Mutating a minibinder against a double-stranded DNA-binding domain protein

The target is a double-stranded DNA-binding domain protein from Nitrososphaeria.

Target sequence: MDIGGKNLVMDDPDLELIKARKMKKLQEQLAFRERQEQEKAKIRDKNNLELQNQINKQKSDELDSERKFLLHHMYDRGDEVLKLAEQQFPFQTKMIIKRLNELIRFGEISRISGGDLLSVYRSLGMKIRVDTHISISDHGKTISFSDKLRESTSSEQDAE

Starting binder sequence: SSSRLRQFMKLAMLVLRDMRDEEGSPGAQARFEAAAARVVRELSPEFGEAASEYYHRVLEKKLQ

This is the structural model for those sequences.
């Protein structure tokens, strides 16, 4: 046929229209598939983000509720010690609040003092600084103070 | 009293286990075991055999 010296082109105008229609349909098919794949990815990413946000909010609400419950069962400056613990050991304090809640709810602990809390942290190898002078790298003073509180944990009767 | 010290030992072991699980690194188990042994030593004169048994249960089983 009339290749026009080029074997790349058909000489029939009707055949060119048919080829153009087929190419358009193929492009529409590819575009549709691409949109479907993009939409699936978008939905998946949105669902994962929403799930993570729900989990984080639920964890935050639970911690706030557990903190309030624990404070209700504290005495002898327990609230002040807990505040310092949250500032100095935020990650570990979240775990301790959760476990203290469990022990109180199981009836194993009825009340907890500031001294008791200091003793718990010392037992875990953490030294809460209680005075206004904070020694960033000097644990000696705090250890001695914690040791005294630990020796007197059984003397909560002094609260008379 | 011995009941109050037992409660704080249980708390300490639960928290140490949580810290191990959150760390998740290759050395976490060894650090947990060392810390747990220290807690038992500090409380052992007051609890005797009970503290030793509690420590071994923490090492082998969850307290929950």
């Amino acid at each position: 046929m009339d290749i026009g010296g080029k074997n790349l082109v058909m000489d029939d105008p009707d055949l060119e229209l048919i080829k153009a229609r087929k190419m358009k349909k193929l492009q529409e098919q590819l575009a549709f598939r691409e949109r479907q794949e993009q939409e699936k990815a978008k939905i998946r990413d949105k669902n994962n983000l929403e799930l993570q946000n729900q989990i984080n909010k639920q964890k935050s609400d639970e911690l706030d509720s557990e903190r309030k419950f624990l404070l209700h069962h504290m005495y002898d400056r327990g609230d002040e010690v807990l505040k310092l613990a949250e500032q100095q050991f935020p990650f570990q304090t979240k775990m301790i609040i959760k476990r203290l809640n469990e022990l109180i709810r199981f009836g194993e602990i009825s009340r907890i003092s500031g001294g008791d809390l200091l003793s718990v942290y010392r037992s875990l190898g953490m030294k809460i600084r209680v005075d206004t002078h904070i020694s960033i790298s000097d644990h000696g003073k705090t250890i001695s103070f914690s040791d005294k509180l630990r020796e007197s944990t059984s003397s909560e009767q002094d609260a008379e | 009293s011995s009941s109050r010290l037992r409660q704080f030992m249980k708390l300490a072991m639960l928290v140490l286990r949580d810290m191990r699980d959150e760390e998740g690194s290759p050395g976490a188990q060894a650090r947990f075991e060392a810390a747990a042994a220290r807690v038992v030593r500090e409380l052992s004169p007051e609890f005797g055999e009970a503290a030793s048994e509690y420590y071994h249960r923490v090492l082998e089983k969850k307290l929950q």

All structures and outcomes here are computed predictions, and none has been tested by experiment.

Step 1. Q7H, in the binder's first helix, leaves predicted binding about the same. Gln7 lies against Glu108 and Ile109 in a target loop and hydrogen bonds to the backbone of that glutamate. Histidine keeps the packing but loses the hydrogen bond, and the binder's Lys10 loses contact with the target's Leu103. Neither lost interaction appears essential. The starting binder remains the best design so far.

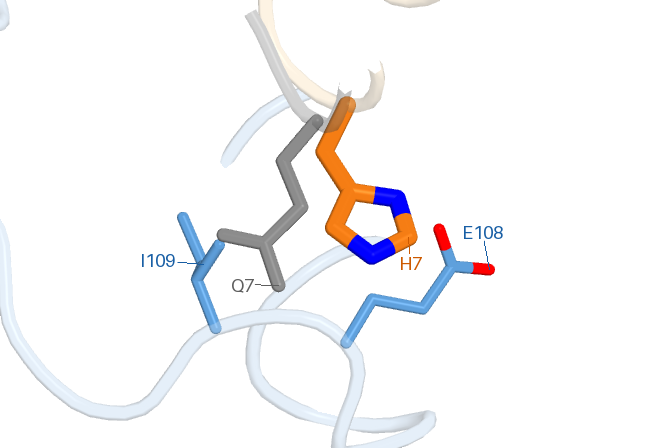
Q7H beside the target's Glu108 and Ile109, with the old side chain in gray, the new one in orange and target residues in blue. Dashes in these pictures mark polar contacts in a single prediction; only those that persist from model to model count as bonds in the text.

Step 2. R38L, in the second helix, makes no appreciable difference to the score. Arg38 only grazes the target's Ser123, Leu124 and Gly125, and leucine makes no lasting contact at all. The arginine's charge and reach seem to contribute little at this edge of the interface, and the mutation is not kept.

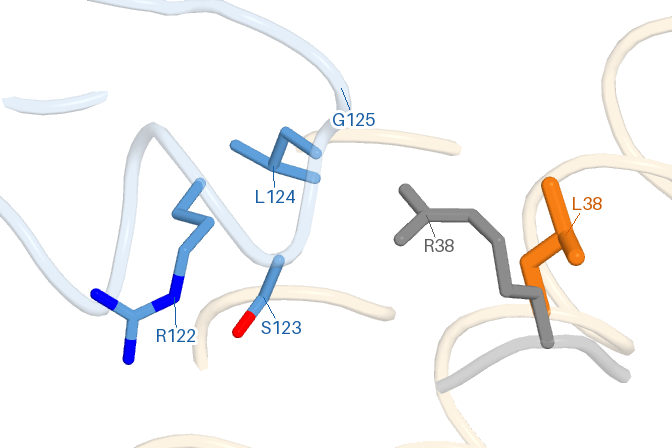
R38L with the target's Arg122, Ser123, Leu124 and Gly125.

Step 3. D18W, in the first helix, is predicted to diminish binding greatly. Asp18 rests against the target's Met95 and forms a salt bridge with its Arg99. With tryptophan, the binder cannot be placed reliably on the target, so there are no new contacts to interpret. Losing the charge pair and having to fit a bulky ring are both plausible causes. The binder keeps Asp18.

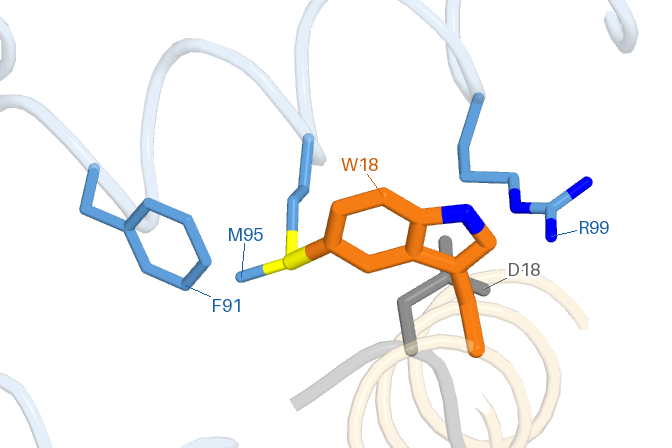
D18W with the target's Phe91, Met95 and Arg99.

Step 4. With P45K, in the second helix, the modelled interface improves greatly. Neither proline nor lysine holds a contact with the target, so the effect looks indirect. Elsewhere, the binder's Leu14 and Val39 now meet the target's Leu103 and Ser123, respectively, while its Val15 and Asp18 stop touching the target's Leu124 and Met95. Proline lacks the backbone hydrogen used in helical bonding, and replacing it may let the helices settle differently. This variant becomes the best design so far.

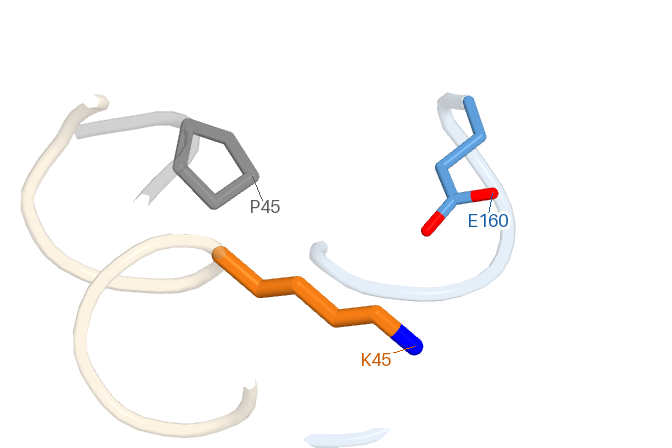
P45K, with the old binder laid onto the new pose and the target's Glu160 drawn.

Step 5. R38W and K62T, in the second and third helices, together give a much poorer predicted binder. Where Arg38 brushes the target's Ser123, tryptophan brushes its Arg122 and Ser123, so the large ring gains no substantial packing. Binder position 62 has no steady contact before or after, and the binder's Leu14 parts from the target's Leu103. These small changes do not readily explain so large a drop, and neither mutation is kept.

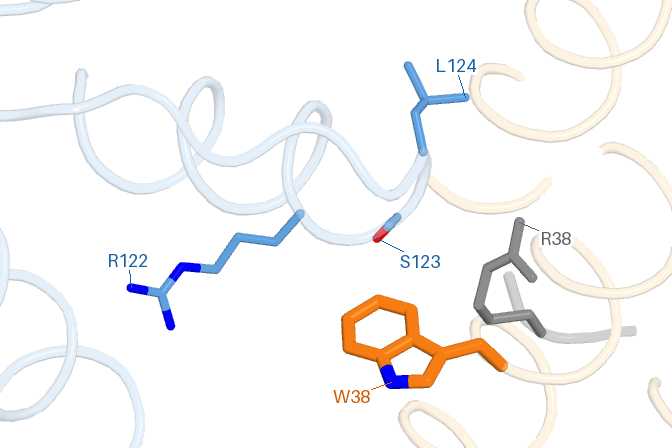
R38W near the target's Arg122, Ser123 and Leu124.

Step 6. With L14I and E22Q, both in the first helix, the modelled interface deteriorates sharply. Beforehand, the binder's Leu14 lies against the target's Arg99 and Leu103, and its Glu22 against the target's Phe91. Afterward, the binder's placement is uncertain. Isoleucine branches closer to the backbone than leucine and glutamine removes a charge, but their effects cannot be separated here. Both are discarded.

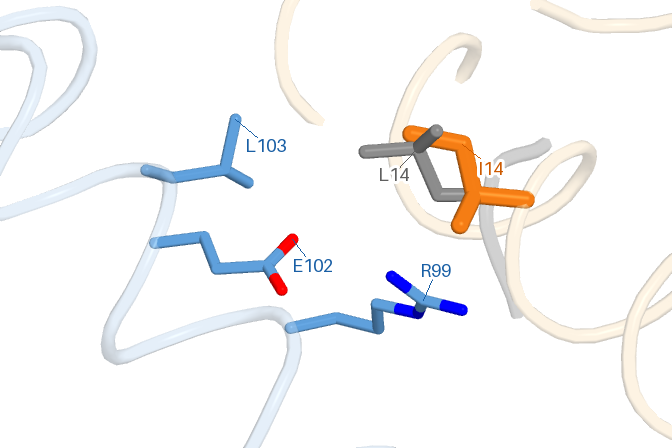
L14I with the target's Arg99, Glu102 and Leu103.

Step 7. F8Y, in the first helix, is far inferior by the score. Like phenylalanine, tyrosine sits against the target's Asp116 and Val120, and it adds a hydrogen bond to that aspartate. The binder's Leu14, however, loses the target's Leu103. Perhaps the longer side chain shifts the helix, or its hydroxyl is costly to take out of water. An extra hydrogen bond does not guarantee a better design, and the mutation is dropped.

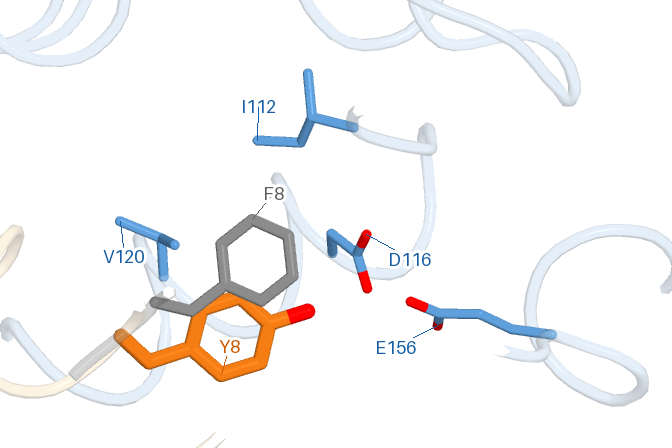
F8Y among the target's Ile112, Asp116, Val120 and Glu156.

Step 8. M19I and E22F, late in the first helix, leave the score essentially unchanged. Isoleucine preserves methionine's contact with the target's Met95, while phenylalanine keeps glutamate's contact with the target's Phe91 and also reaches Met95. The binder's Val15 joins them on that methionine, but its Leu14 comes away from the target's Leu103. More hydrophobic packing at this end brings no net gain, so the best design so far still carries only P45K.

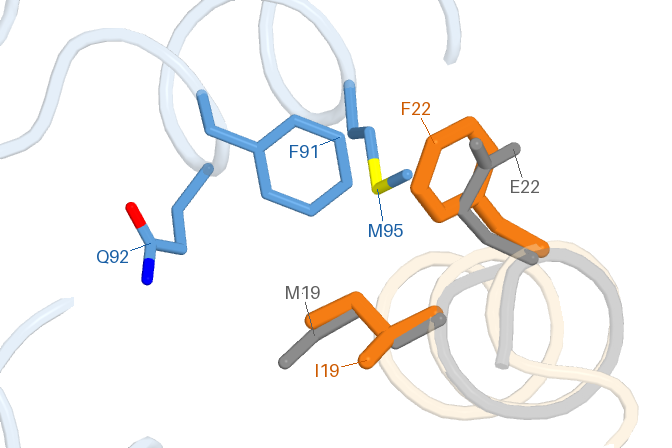
E22F and M19I with the target's Phe91, Gln92 and Met95.

Step 9. E22V in the first helix, combined with E42A in the second, is predicted to diminish binding. Val22 retains the contact with the target's Phe91 and adds its Met95, whereas Ala42 gives up glutamate's contact with the target's Ser123. The lost second-helix contact could matter, as could valine's weak preference for helices or the removal of negative charge. The pair is not carried forward.

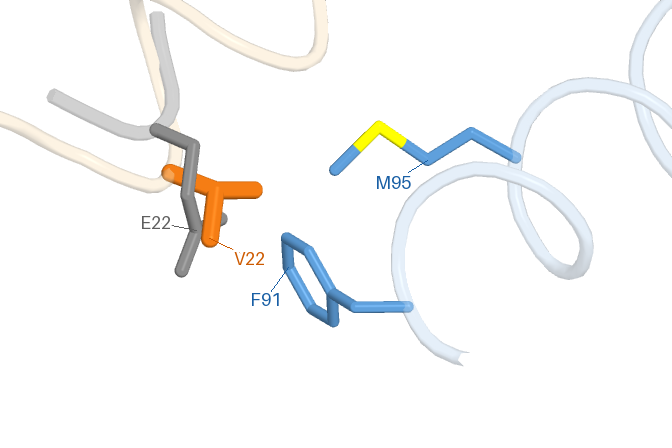
E22V beside the target's Phe91 and Met95.

Step 10. D18E and K45E, in the first and second helices, produce a far poorer predicted binder. Before the change, Asp18 pairs with the target's Arg99 and the binder's Lys45 has no stable target contact. After it, no dependable arrangement of the complex emerges. Glutamate at position 18 keeps the charge but may be too long for the same geometry, while the charge reversal at position 45 could act indirectly. Either may be responsible, and both are set aside.

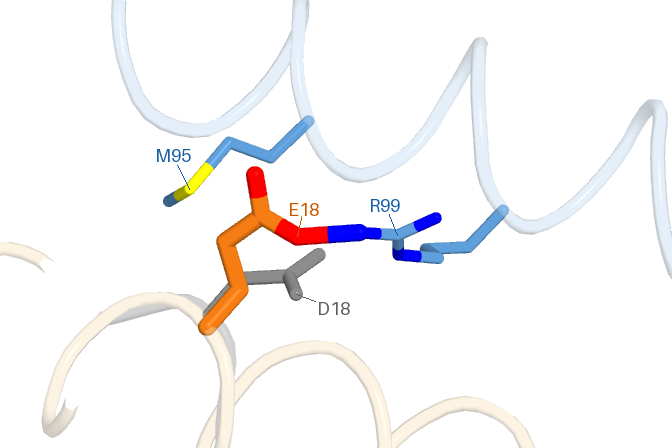
D18E with the target's Met95 and Arg99.

Step 11. The modelled interface deteriorates markedly with L43Q, in the second helix. Leu43 rests against the target's Ser123, which glutamine scarcely reaches, and the contact between binder Leu14 and target Leu103 also disappears. A hydrophobic side chain here may help seat the binder's helices in a way that a polar amide cannot. Leucine stays.

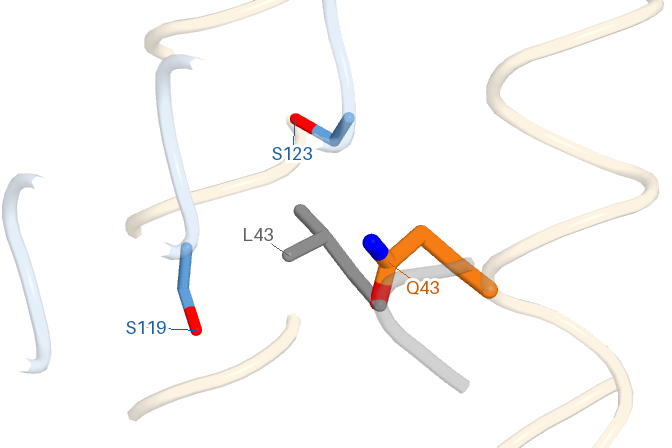
L43Q near the target's Ser119 and Ser123.

Step 12. Q7M and L14E, both in the first helix, are together inferior by the score. Met7 lies against the target's Glu108 and Ile109, as glutamine does. Glu14 still touches the target's Arg99, but loses its Leu103 and brings a negative charge close to its Glu102. Elsewhere, binder Asp18 regains target Met95, and binder Arg17 is no longer near target Arg99. Repulsion and lost packing at position 14 offer a reasonable explanation, though L14E is not tested alone. Neither mutation is retained.

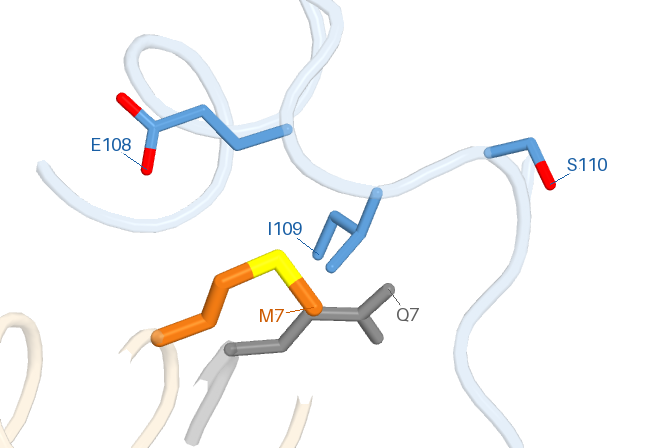
Q7M beside the target's Glu108, Ile109 and Ser110.

Step 13. R4M, early in the first helix, yields a poorer predicted binder. Arg4 forms a salt bridge with the target's Asp116 and a hydrogen bond to the backbone of its Arg111. Methionine makes neither and only skims the aspartate, while binder Leu14 again loses target Leu103. Length alone seems insufficient at this position without arginine's charged, hydrogen-donating tip, and Arg4 remains in the binder.

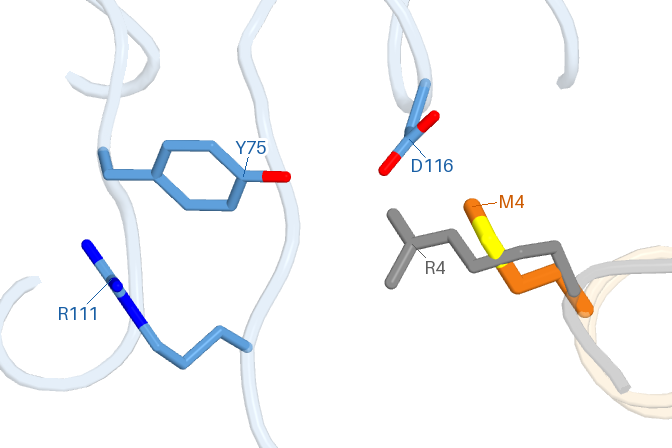
R4M with the target's Tyr75, Arg111 and Asp116.

Step 14. F8L, in the first helix, is predicted to boost binding. Leucine touches the same target residues as phenylalanine, Asp116 and Val120. Around it, binder Arg4 gains packing against target Asp116, binder Leu43 reaches target Ser119, and binder Arg17 is no longer close to the like-charged target Arg99. Read alongside F8Y, this suggests that the site suits a compact hydrophobic side chain better than an aromatic ring. F8L joins P45K in the best design so far.

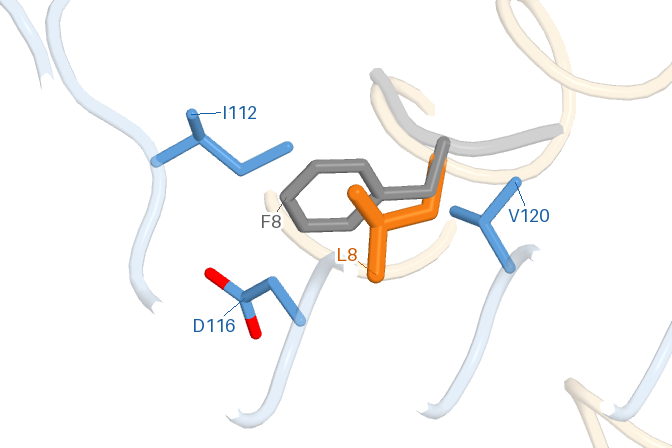
F8L among the target's Ile112, Asp116 and Val120.

Step 15. E53I and K61P, both in the third helix, give a better predicted binder. Neither position has a lasting target contact before or after. Elsewhere, binder Lys10 gains packing against target Glu108, binder Ala12 meets target Leu124, and binder Arg17 returns to the vicinity of target Arg99. The binder's Arg4 loses its hydrogen bond to the target's Arg111, and its Glu22 and Leu43 lose the target's Met95 and Ser119, respectively. This mixed exchange does not clearly explain the gain, and neither mutation can be credited alone. Both enter the best design so far.

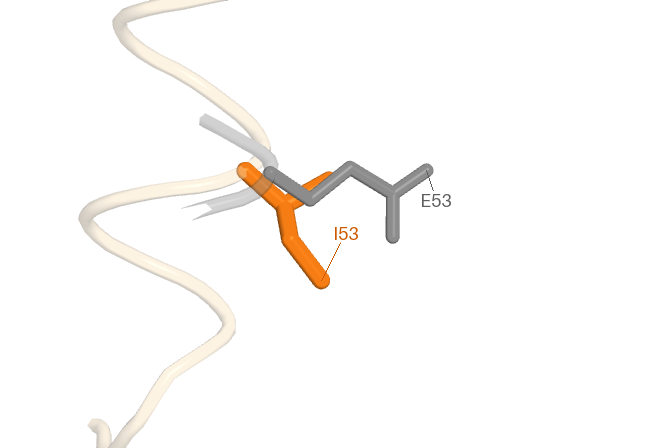
E53I, with no target residue close enough to be drawn.

Step 16. Predicted binding holds about level with L14F, in the first helix. Phenylalanine covers the target's Arg99 and Leu103, as leucine does. Nearby, binder Gln7 loses its hydrogen bond to the backbone of target Glu108, and binder Lys10 loses its packing against target Leu103 and Glu108. The site appears to accept a larger hydrophobic group without profiting from it, so leucine is retained.

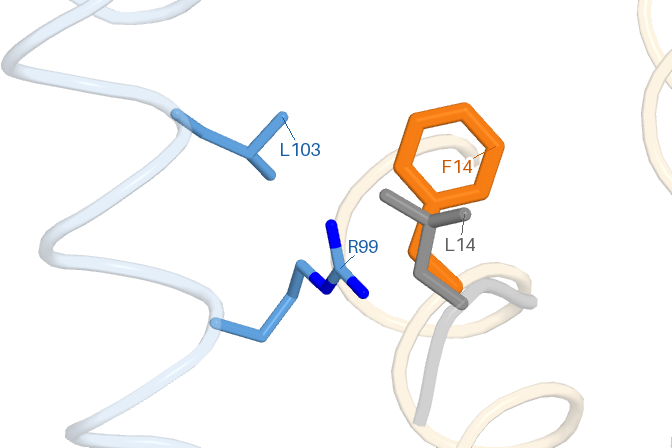
L14F with the target's Arg99 and Leu103.

Step 17. M19Q, in the first helix, is neither clearly superior nor inferior by the score. Met19 touches the target's Gln92 and Met95, and glutamine keeps only the latter contact. That a polar side chain of similar length does about as well suggests a tolerant position. The mutation is not adopted.

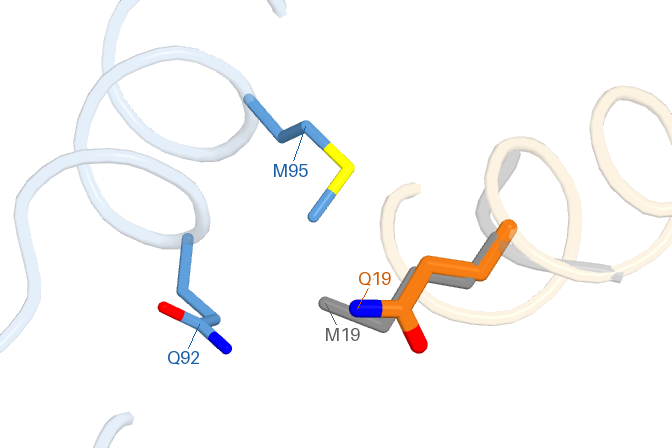
M19Q beside the target's Gln92 and Met95.

Step 18. L11E, in the middle of the first helix, is predicted to diminish binding severely. Leu11 nestles among the target's Arg99, Leu100, Leu103 and Val120, and with glutamate the binder has no convincing position on the target. The likely reason is the cost of burying a charge in a mostly hydrophobic patch, even with an arginine nearby. The binder keeps Leu11.

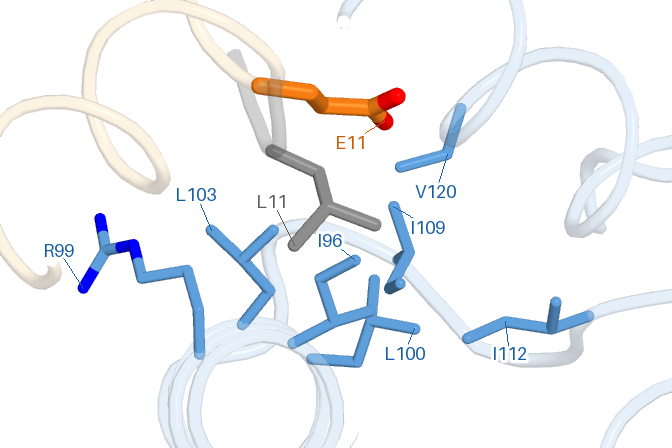
L11E among the target's Ile96, Arg99, Leu100, Leu103, Ile109, Ile112 and Val120.

Step 19. With D18P and E23D, both in the first helix, the modelled interface deteriorates greatly. Proline gives up the salt bridge to the target's Arg99 and hardly touches it, while binder position 23 has no steady contact in either form. The backbone of binder Leu14 gains a hydrogen bond to that arginine, binder Val15 trades it for target Leu124, and binder Lys10 loses packing against target Leu103 and Glu108. A missing charge pair and a helix distorted by proline are plausible causes, although E23D may contribute. Both mutations are discarded.

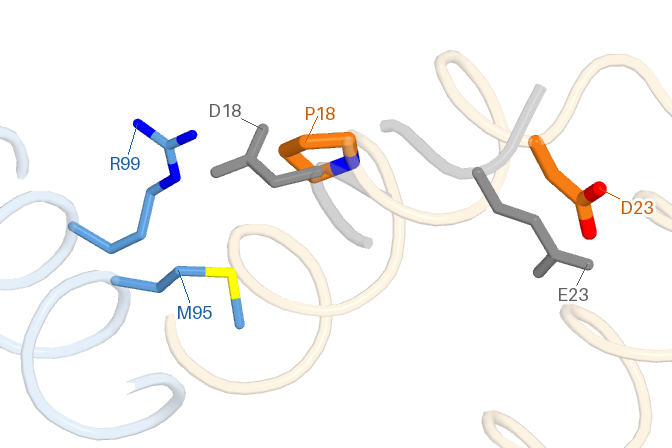
D18P and E23D with the target's Met95 and Arg99.

The best design overall is the one from step 15, carrying F8L, P45K, E53I and K61P. It is a far better predicted binder than the starting design, and its interface is modelled with confidence.

Final binder sequence: SSSRLRQLMKLAMLVLRDMRDEEGSPGAQARFEAAAARVVRELSKEFGEAASIYYHRVLEPKLQ

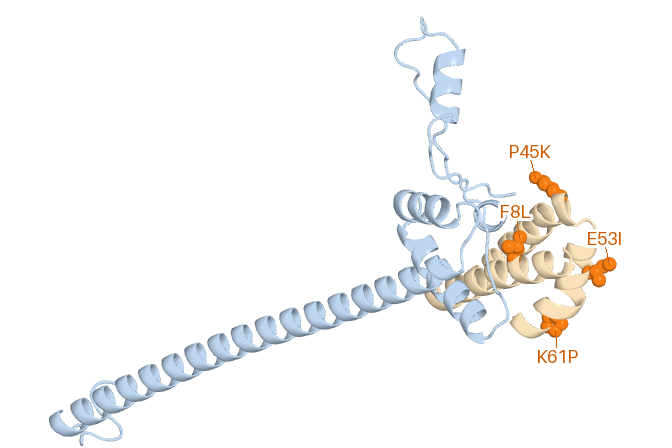
The whole final complex, with the target in pale blue, the binder in pale orange and the side chains that differ from the start as orange spheres.

For this target, the predictions favor a binder whose first helix presents a hydrophobic face with matching charges at either end. At its center, binder Leu11 fits against the target's Arg99, Leu100, Leu103 and Val120. Binder position 8 does best with leucine, less well with phenylalanine and much worse with tyrosine, while position 14 accepts leucine or phenylalanine against the target's Arg99 and Leu103. At the ends, the predictions favor arginine at binder position 4, opposite target Asp116, and aspartate at position 18, opposite target Arg99. Every variant that replaces this aspartate fares much worse, though only D18W tests it alone.

The second helix adds support through Val39, Glu42 and Leu43, all against the target's Ser123, and leucine is strongly preferred to glutamine at position 43. Binder positions 7 and 19 are more forgiving, accepting histidine and glutamine, respectively. Residues with no steady target contact matter too: the predictions favor lysine over proline at binder position 45, and Ile53 with Pro61 as a pair.

The predictions argue against a negative charge at binder position 11, tyrosine at 8, a polar amide at 43, and giving up the salt bridges at 4 and 18. With less certainty, because it appears only alongside another mutation, they also disfavor an acidic side chain at position 14, close to the target's Glu102.